Mutations in a helical minibinder against AP complex subunit sigma

The starting design is a 68-residue minibinder that lays two helices against a patch of helix, loop and strand on its target, the eukaryotic AP complex subunit sigma. All structures and binding effects described here are computed, not measured.

Target sequence: MRFMLLFSRQGKLRLQKWFTSMSDREKKKIIRDMTTMVLARQPRSCNFMQWKDLKIVYKRYASLYFCLGVESQENELLALEIIHRYVELLDKYFGNVCELDIIFNFEKAYFILDEFSLNVSVWLMLPALPVGSWLCA

Starting binder sequence: QRREERYRELQRGFEQFKRDYLRRFDELERKLDDDDDDDDIDDDLQALIRSYNAKRAIFNILFRRVLA

This is the structural model for those sequences.
Amino acid sequence: MRFMLLFSRQGKLRLQKWFTSMSDREKKKIIRDMTTMVLARQPRSCNFMQWKDLKIVYKRYASLYFCLGVESQENELLALEIIHRYVELLDKYFGNVCELDIIFNFEKAYFILDEFSLNVSVWLMLPALPVGSWLCA
Amino acid sequence: QRREERYRELQRGFEQFKRDYLRRFDELERKLDDDDDDDDIDDDLQALIRSYNAKRAIFNILFRRVLA
């Protein structure tokens, strides 16, 4: 994994996590390109894209886009499951999670992501839970 | 059936609460984008966050009671 970005439908960045060392210039380019490319996609488009040497996996949950960049040798289907599991953890923590919970409690959202990313193989072994209570509201 | 009606009523209240706070946040965010060094707007944002979190905790309690 290289990065995780959360942004709104309007392109406003809500969360950024960088799993590898990058310059600020590189980060700004990735943010710009991801928001531009993902937001330009038609509804119901494939959740997978290519950007330079990276696989890009994204999923929309109501008004928020979750965007994960992974290395070319990594499994993009597992990357999509990682996004789903992170949303499940947010929902378990906040209860009927919504975007304002993340915006107004970004430190907790970062903490949950950090805990989750350190233990990703453990989280993938757990049974999937419905996420409809979050953003389907 | 009464539990279902209470849940629906609670859900509608929660949706209205979310819409109200999202509208108020969007207004403050727009103002911050125009003038990001205004301390009054920052104070208003912190007050909004505190009131959101307080009411949000109440909704969590109410949802637990209805679903228990």
């Amino acid at each position: 994994m290289r990065f995780m970005l959360l942004f709104s439908r309007q392109g406003k960045l809500r969360l950024q996590k960088w799993f590898t060392s990058m310059s600020d210039r590189e980060k700004k380019k990735i943010i710009r390109d991801m928001t531009t490319m993902v937001l330009a996609r038609q509804p119901r488009s494939c959740n997978f894209m290519q950007w330079k040497d990276l696989k890009i996996v994204y999923k929309r949950y109501a008004s928020l886009y979750f965007c994960l960049g992974v290395e070319s040798q990594e499994n993009e289907l597992l990357a999509l499951e990682i996004i789903h599991r992170y949303v499940e953890l947010l929902d378990k923590y906040f209860g009927n999670v919504c975007e304002l919970d993340i915006i107004f409690n970004f430190e907790k959202a970062y903490f949950i992501l950090d805990e989750f990313s350190l233990n990703v193989s453990v989280w993938l072994m757990l049974p999937a839970l419905p996420v409809g209570s979050w953003l389907c509201a | 059936q009464r539990r279902e009606e209470r849940y629906r009523e609670l859900q509608r209240g929660f949706e209205q609460f979310k819409r109200d706070y999202l509208r108020r946040f969007d207004e403050l965010e727009r103002k911050l984008d125009d003038d990001d060094d205004d301390d009054d707007i920052d104070d208003d944002l912190q007050a909004l966050i505190r009131s959101y979190n307080a009411k949000r905790a109440i909704f969590n309690i109410l949802f637990r009671r209805v679903l228990a």

On the binder's first helix, F14, K18 and L22 rest against target N96, C98 and L100, respectively. Binder F25 covers the hydrophobic patch of target L100, I103 and F104, while binder E29 and D33 form salt bridges with target R14 and K12.

On the second helix, L48, I49 and Y52 gather around target F104, and Y52 also hydrogen-bonds to target D101. Binder N53 hydrogen-bonds to target N105, and binder R56 and N60 reach the backbone around target F94. Each trial alters the parent, meaning the best design so far, and is compared with it.

Trial 1 makes E15W on the first helix, where the glutamate has no lasting contact with the target. Evaluated for its effect on binding, the mutation is predicted to be neutral, and the parent stays. The tryptophan finds no stable partner either, so its large ring apparently adds nothing to the interface.

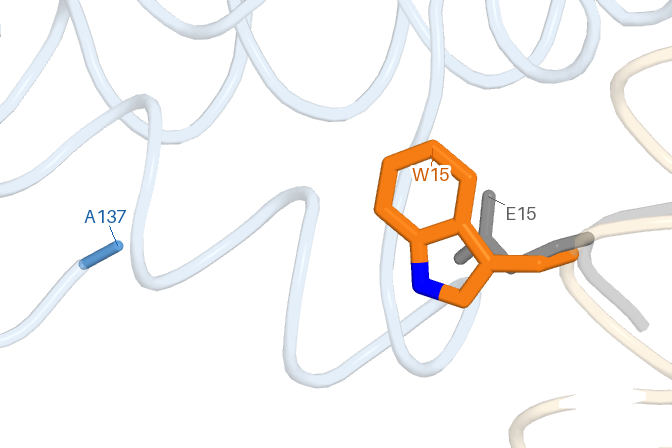
E15W near target A137, with the old side chain in gray, the new one in orange and the target in blue. Throughout, dashed lines are the polar contacts of just the one model drawn; only those that persist from model to model count as bonds in the text.

Trial 2 makes R56N on the second helix. The arginine hydrogen-bonds to the backbone of target F94, G95 and N96 and forms a salt bridge with target D101. In this binder, R56N sharply reduces predicted binding and is dropped. The variant cannot be placed reliably on the target. Asparagine can donate hydrogen bonds, but it probably lacks the reach and charge this site calls for.

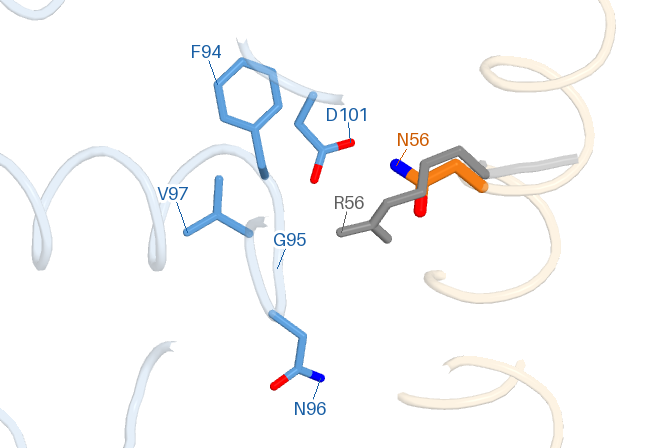
R56N with target F94, G95, N96, V97 and D101.

Trial 3 makes F25L, replacing the first-helix ring that lies against target L100, I103 and F104. The mutation is likely a setback and is not kept. Leucine still meets I103 and F104 but loses L100. Binder F14 also loses target N96, and binder D33 its salt bridge with target K12, suggesting that the smaller side chain changes how the whole helix sits.

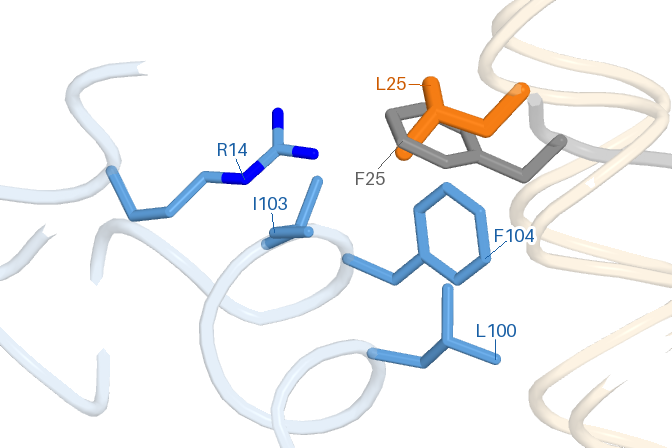
F25L with target R14, L100, I103 and F104.

Trial 4 makes F25I, at the same ring over target L100, I103 and F104. The computed verdict is a large loss, so F25 stays. Isoleucine keeps L100 and F104 but misses I103. Binder Y21 settles against target L100, while the backbone hydrogen bonds from binder R56 to target N96 and from binder N60 to target F94 disappear. Neither aliphatic replacement spans the patch, so the breadth of the ring seems to matter beyond hydrophobicity alone.

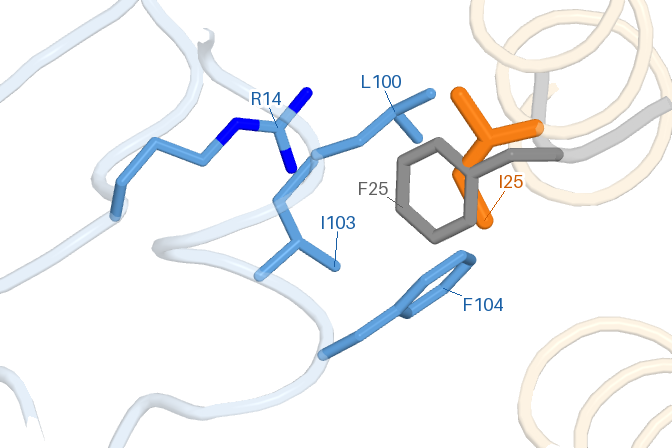
F25I with target R14, L100, I103 and F104.

Trial 5 makes E29Y on the first helix, where the glutamate leans on target K12 and pairs with target R14. With this mutation, the binder is expected to bind much worse, and the parent stands. Tyrosine still touches K12, but the salt bridge is gone and binder F25 loses target L100. An uncharged ring is presumably a poor substitute for a carboxylate beside these basic residues.

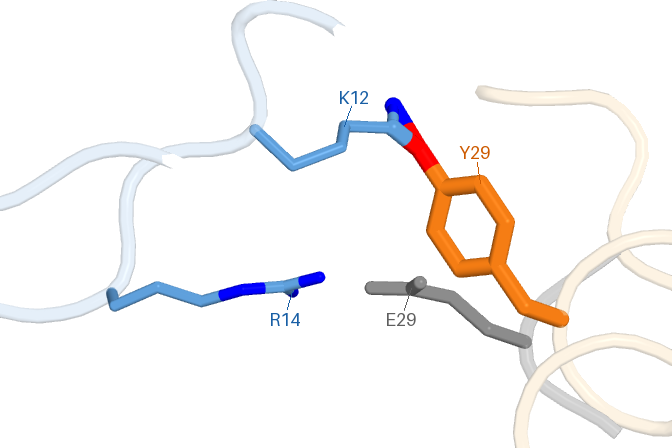
E29Y with target K12 and R14.

Trial 6 makes Y21T, at a first-helix tyrosine that only grazes target L100. The predicted effect on binding is unfavorable, and Y21 is retained. Threonine actually makes closer contact, with target L100 and F104, so the contacts do not explain the result. One possibility is that its beta-branched side chain suits the helix less well.

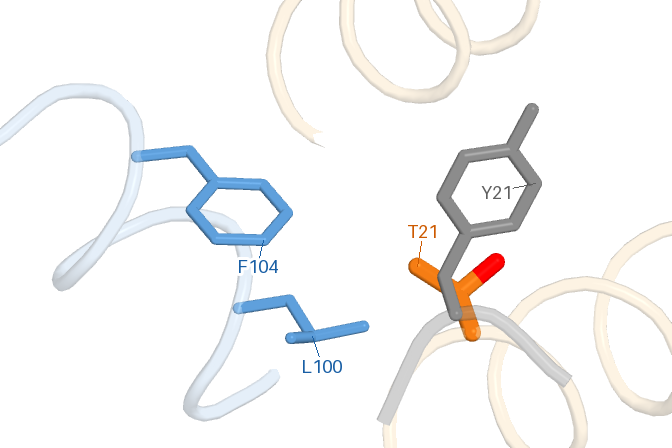
Y21T with target L100 and F104.

Trial 7 makes L22Q, at a first-helix leucine resting on target L100. In this binder, the mutation boosts predicted binding, and the variant becomes the parent. Glutamine keeps the same contact and gains no lasting hydrogen bond, leaving the cause unclear. A polar tip may be more comfortable than leucine near the charged target E99.

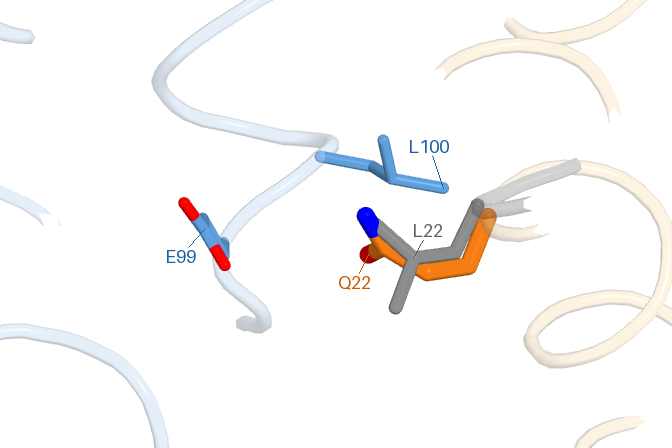
L22Q with target E99 and L100.

Trial 8 makes R56L in the new parent, replacing the arginine that links target D101 with the backbone from F94 to N96. This is likely a major setback, and it is discarded. No dependable bound arrangement emerges. Leucine's side chain offers neither charge nor hydrogen bonds, which probably leaves these polar target groups without a partner.

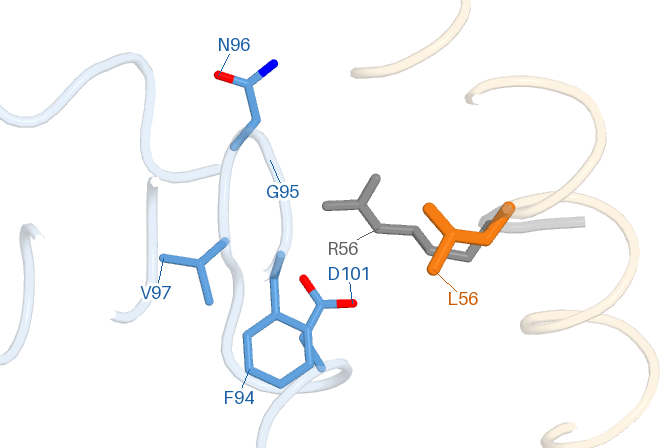
R56L with target F94, G95, N96, V97 and D101.

Trial 9 makes Q46R, at a second-helix position with no persistent target contact. The computed verdict is neutral, and the parent is unchanged. Arginine does not engage the target either. Binder F14 loses its contact with target N96, which suggests that this contact can lapse at little cost.

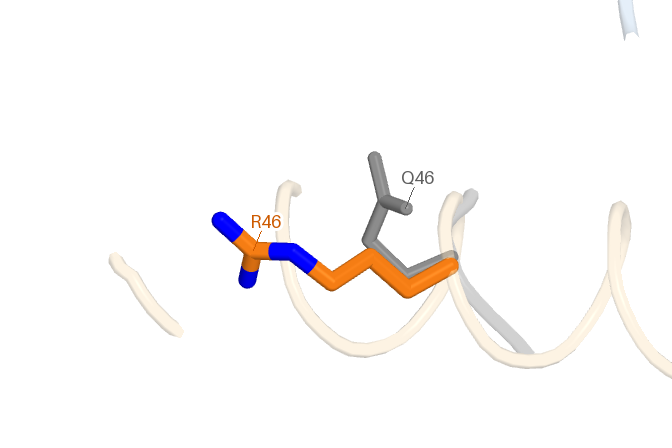
Q46R, with no target residue near enough to be drawn.

Trial 10 combines K18M on the first helix with I49V and Y52A on the second. Binder K18 touches target C98, and binder I49 touches target F104. Binder Y52 lies against target L100, D101 and F104, hydrogen-bonding to D101. With these mutations, the binder is expected to bind far worse, and none is kept. Its position on the target becomes uncertain. Removing the tyrosine's ring and hydroxyl is a plausible cause, but the trial cannot separate the mutations.

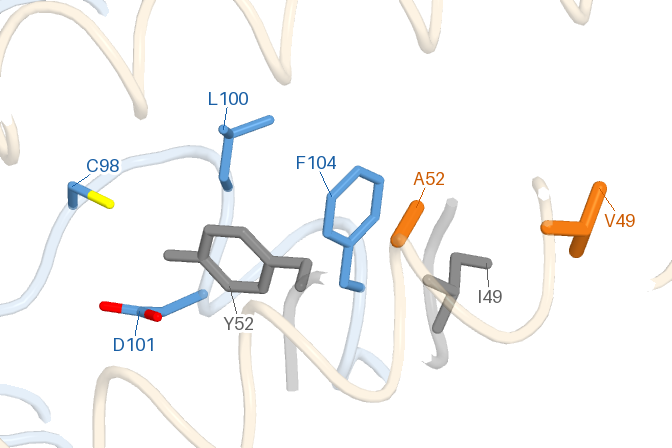
Y52A and I49V, with the variant laid onto the earlier design's pose beside target C98, L100, D101 and F104.

Trial 11 makes R56D, reversing the charge of the residue that pairs with target D101 and bonds to the nearby backbone. The call on predicted binding is strongly unfavorable, and the parent stays. The variant has no trustworthy placement. Aspartate is short, cannot donate the same hydrogen bonds and would probably repel D101.

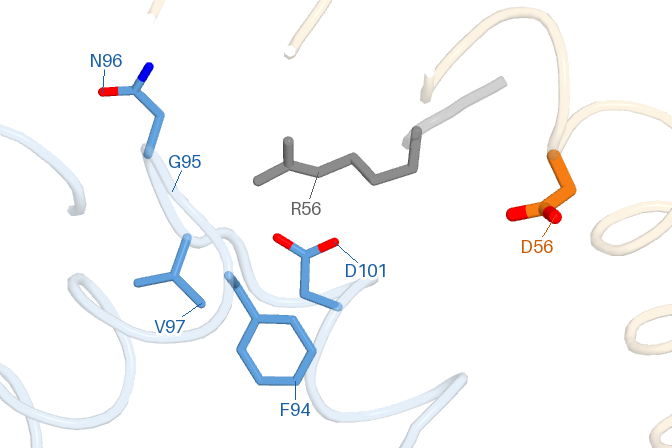
R56D, with the variant laid onto the earlier design's pose beside target F94, G95, N96, V97 and D101.

Trial 12 combines F14T on the first helix with L48I and F63T on the second. Binder F14 rests on target N96, which binder F63 only brushes, and binder L48 sits against target F104. In this binder, the set greatly reduces predicted binding and is dropped. The modelled complex is too uncertain to show new contacts. Trading aromatic rings and a leucine for beta-branched residues could disturb both packing and helix stability, though no single mutation can be blamed.

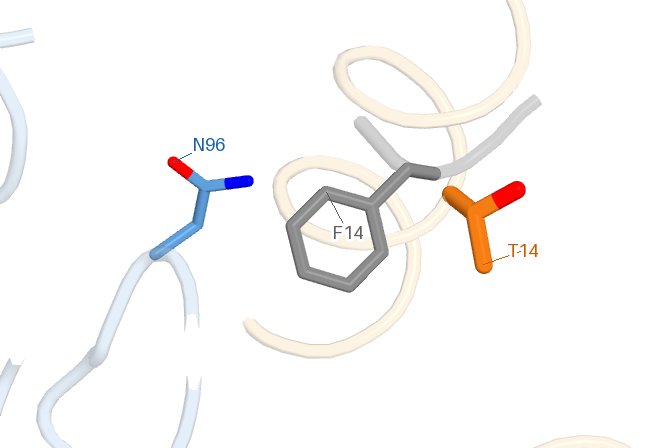
F14T, with the variant laid onto the earlier design's pose beside target N96.

Trial 13 combines D36P in the binder's loop with I41V and I49G on the second helix. Of the old residues, only I49 has a steady target contact, with F104. The combination is likely an improvement, and all three mutations enter the parent. P36 and V41 stay out of the interface and G49 hardly reaches F104, so the contacts offer no clear explanation. Proline may stiffen the loop, or glycine may give target F104 room, but the credit belongs to the set.

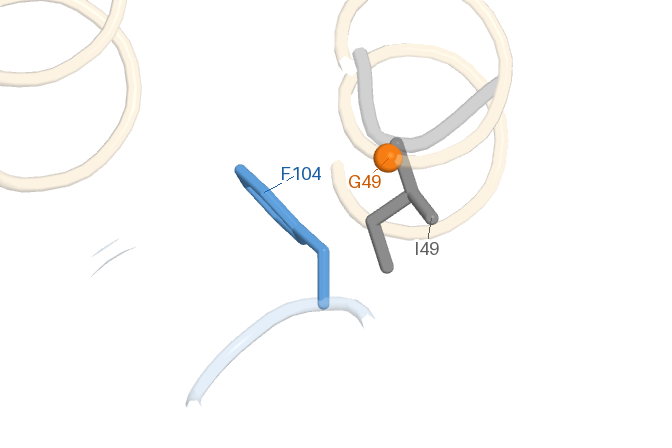
I49G with target F104.

Trial 14 makes R56K, where the arginine still bonds to the backbone of target F94, G95 and N96 and pairs with target D101. The computed verdict is a gain, and K56 is carried forward. Lysine keeps the salt bridge and the hydrogen bonds to F94 and G95, and now simply rests against N96. Set beside asparagine, leucine and aspartate, it suggests that the site needs a long, positively charged donor. Its advantage over arginine is less clear, though the smaller tip may fit more easily.

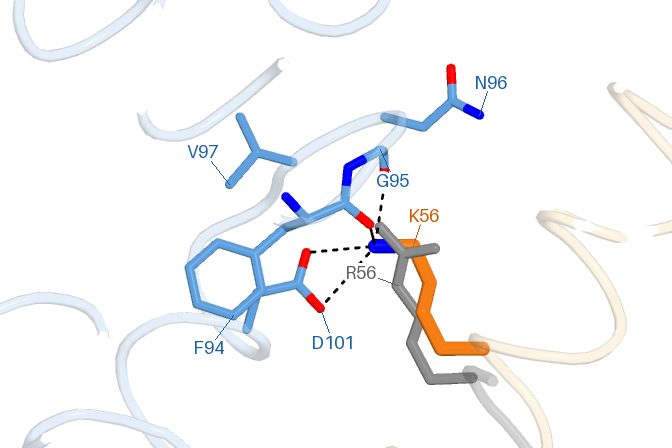
R56K with target F94, G95, N96, V97 and D101.

Trial 15 makes D44A, at a second-helix aspartate with no regular target contact. With this mutation, the binder is predicted to bind about equally well, so the parent keeps D44. Alanine likewise stays clear of the target, and its greater preference for helices brings no evident benefit.

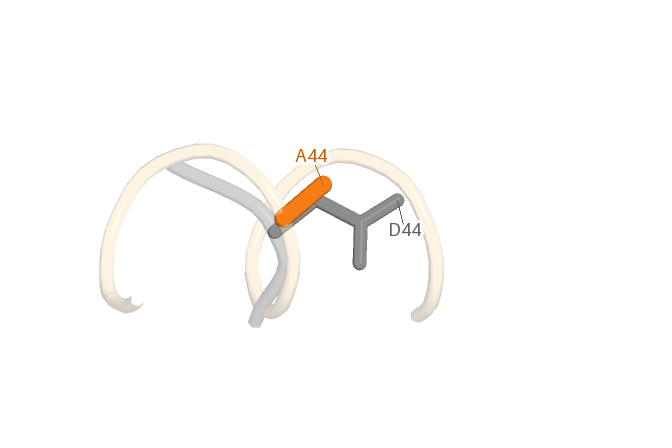
D44A, with no target residue near enough to be drawn.

Trial 16 makes G49F, at the second-helix glycine that just skims target F104. The predicted effect on binding is strongly unfavorable, and G49 remains. Phenylalanine does lie against F104, so added contact is no guarantee of a better design. Isoleucine was accommodated here in earlier parents, and the larger, rigid ring may crowd the site, although the contacts alone do not show this.

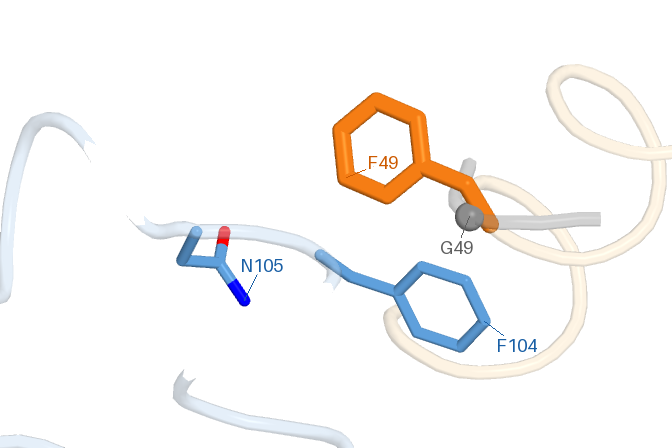
G49F with target F104 and N105.

The best design overall is the one from trial 14, carrying L22Q, D36P, I41V, I49G and R56K. It is predicted to be far better than the starting design, and its interface is modelled with confidence.

Final binder sequence: QRREERYRELQRGFEQFKRDYQRRFDELERKLDDDPDDDDVDDDLQALGRSYNAKKAIFNILFRRVLA

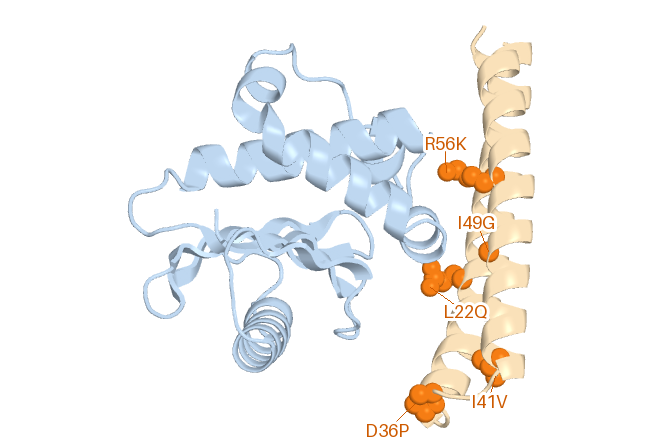
The whole final complex, with the target in pale blue, the binder in pale orange and the side chains that differ from the start as orange spheres.

The predictions favor a binder that covers target L100, I103 and F104 and matches the charges on either side. Binder position 25 does best with a broad phenylalanine ring. Position 56 calls for a long, positive side chain that reaches target D101 and the backbone of F94 and G95, with lysine preferred to arginine. Position 29 favors an acidic residue facing target R14, accompanied by binder D33 at target K12. Binder Y52 and L48 pack around target F104, and binder N53 and N60 add hydrogen bonds, although none of these four is tested alone. Beside target L100, glutamine is preferred to leucine at binder position 22, and tyrosine to threonine at 21.

The predictions argue against neutral or acidic residues at binder position 56, leucine or isoleucine at 25, giving up the charge at 29, and a bulky ring at 49. Single mutations outside the interface, at binder positions 15, 44 and 46, make little predicted difference.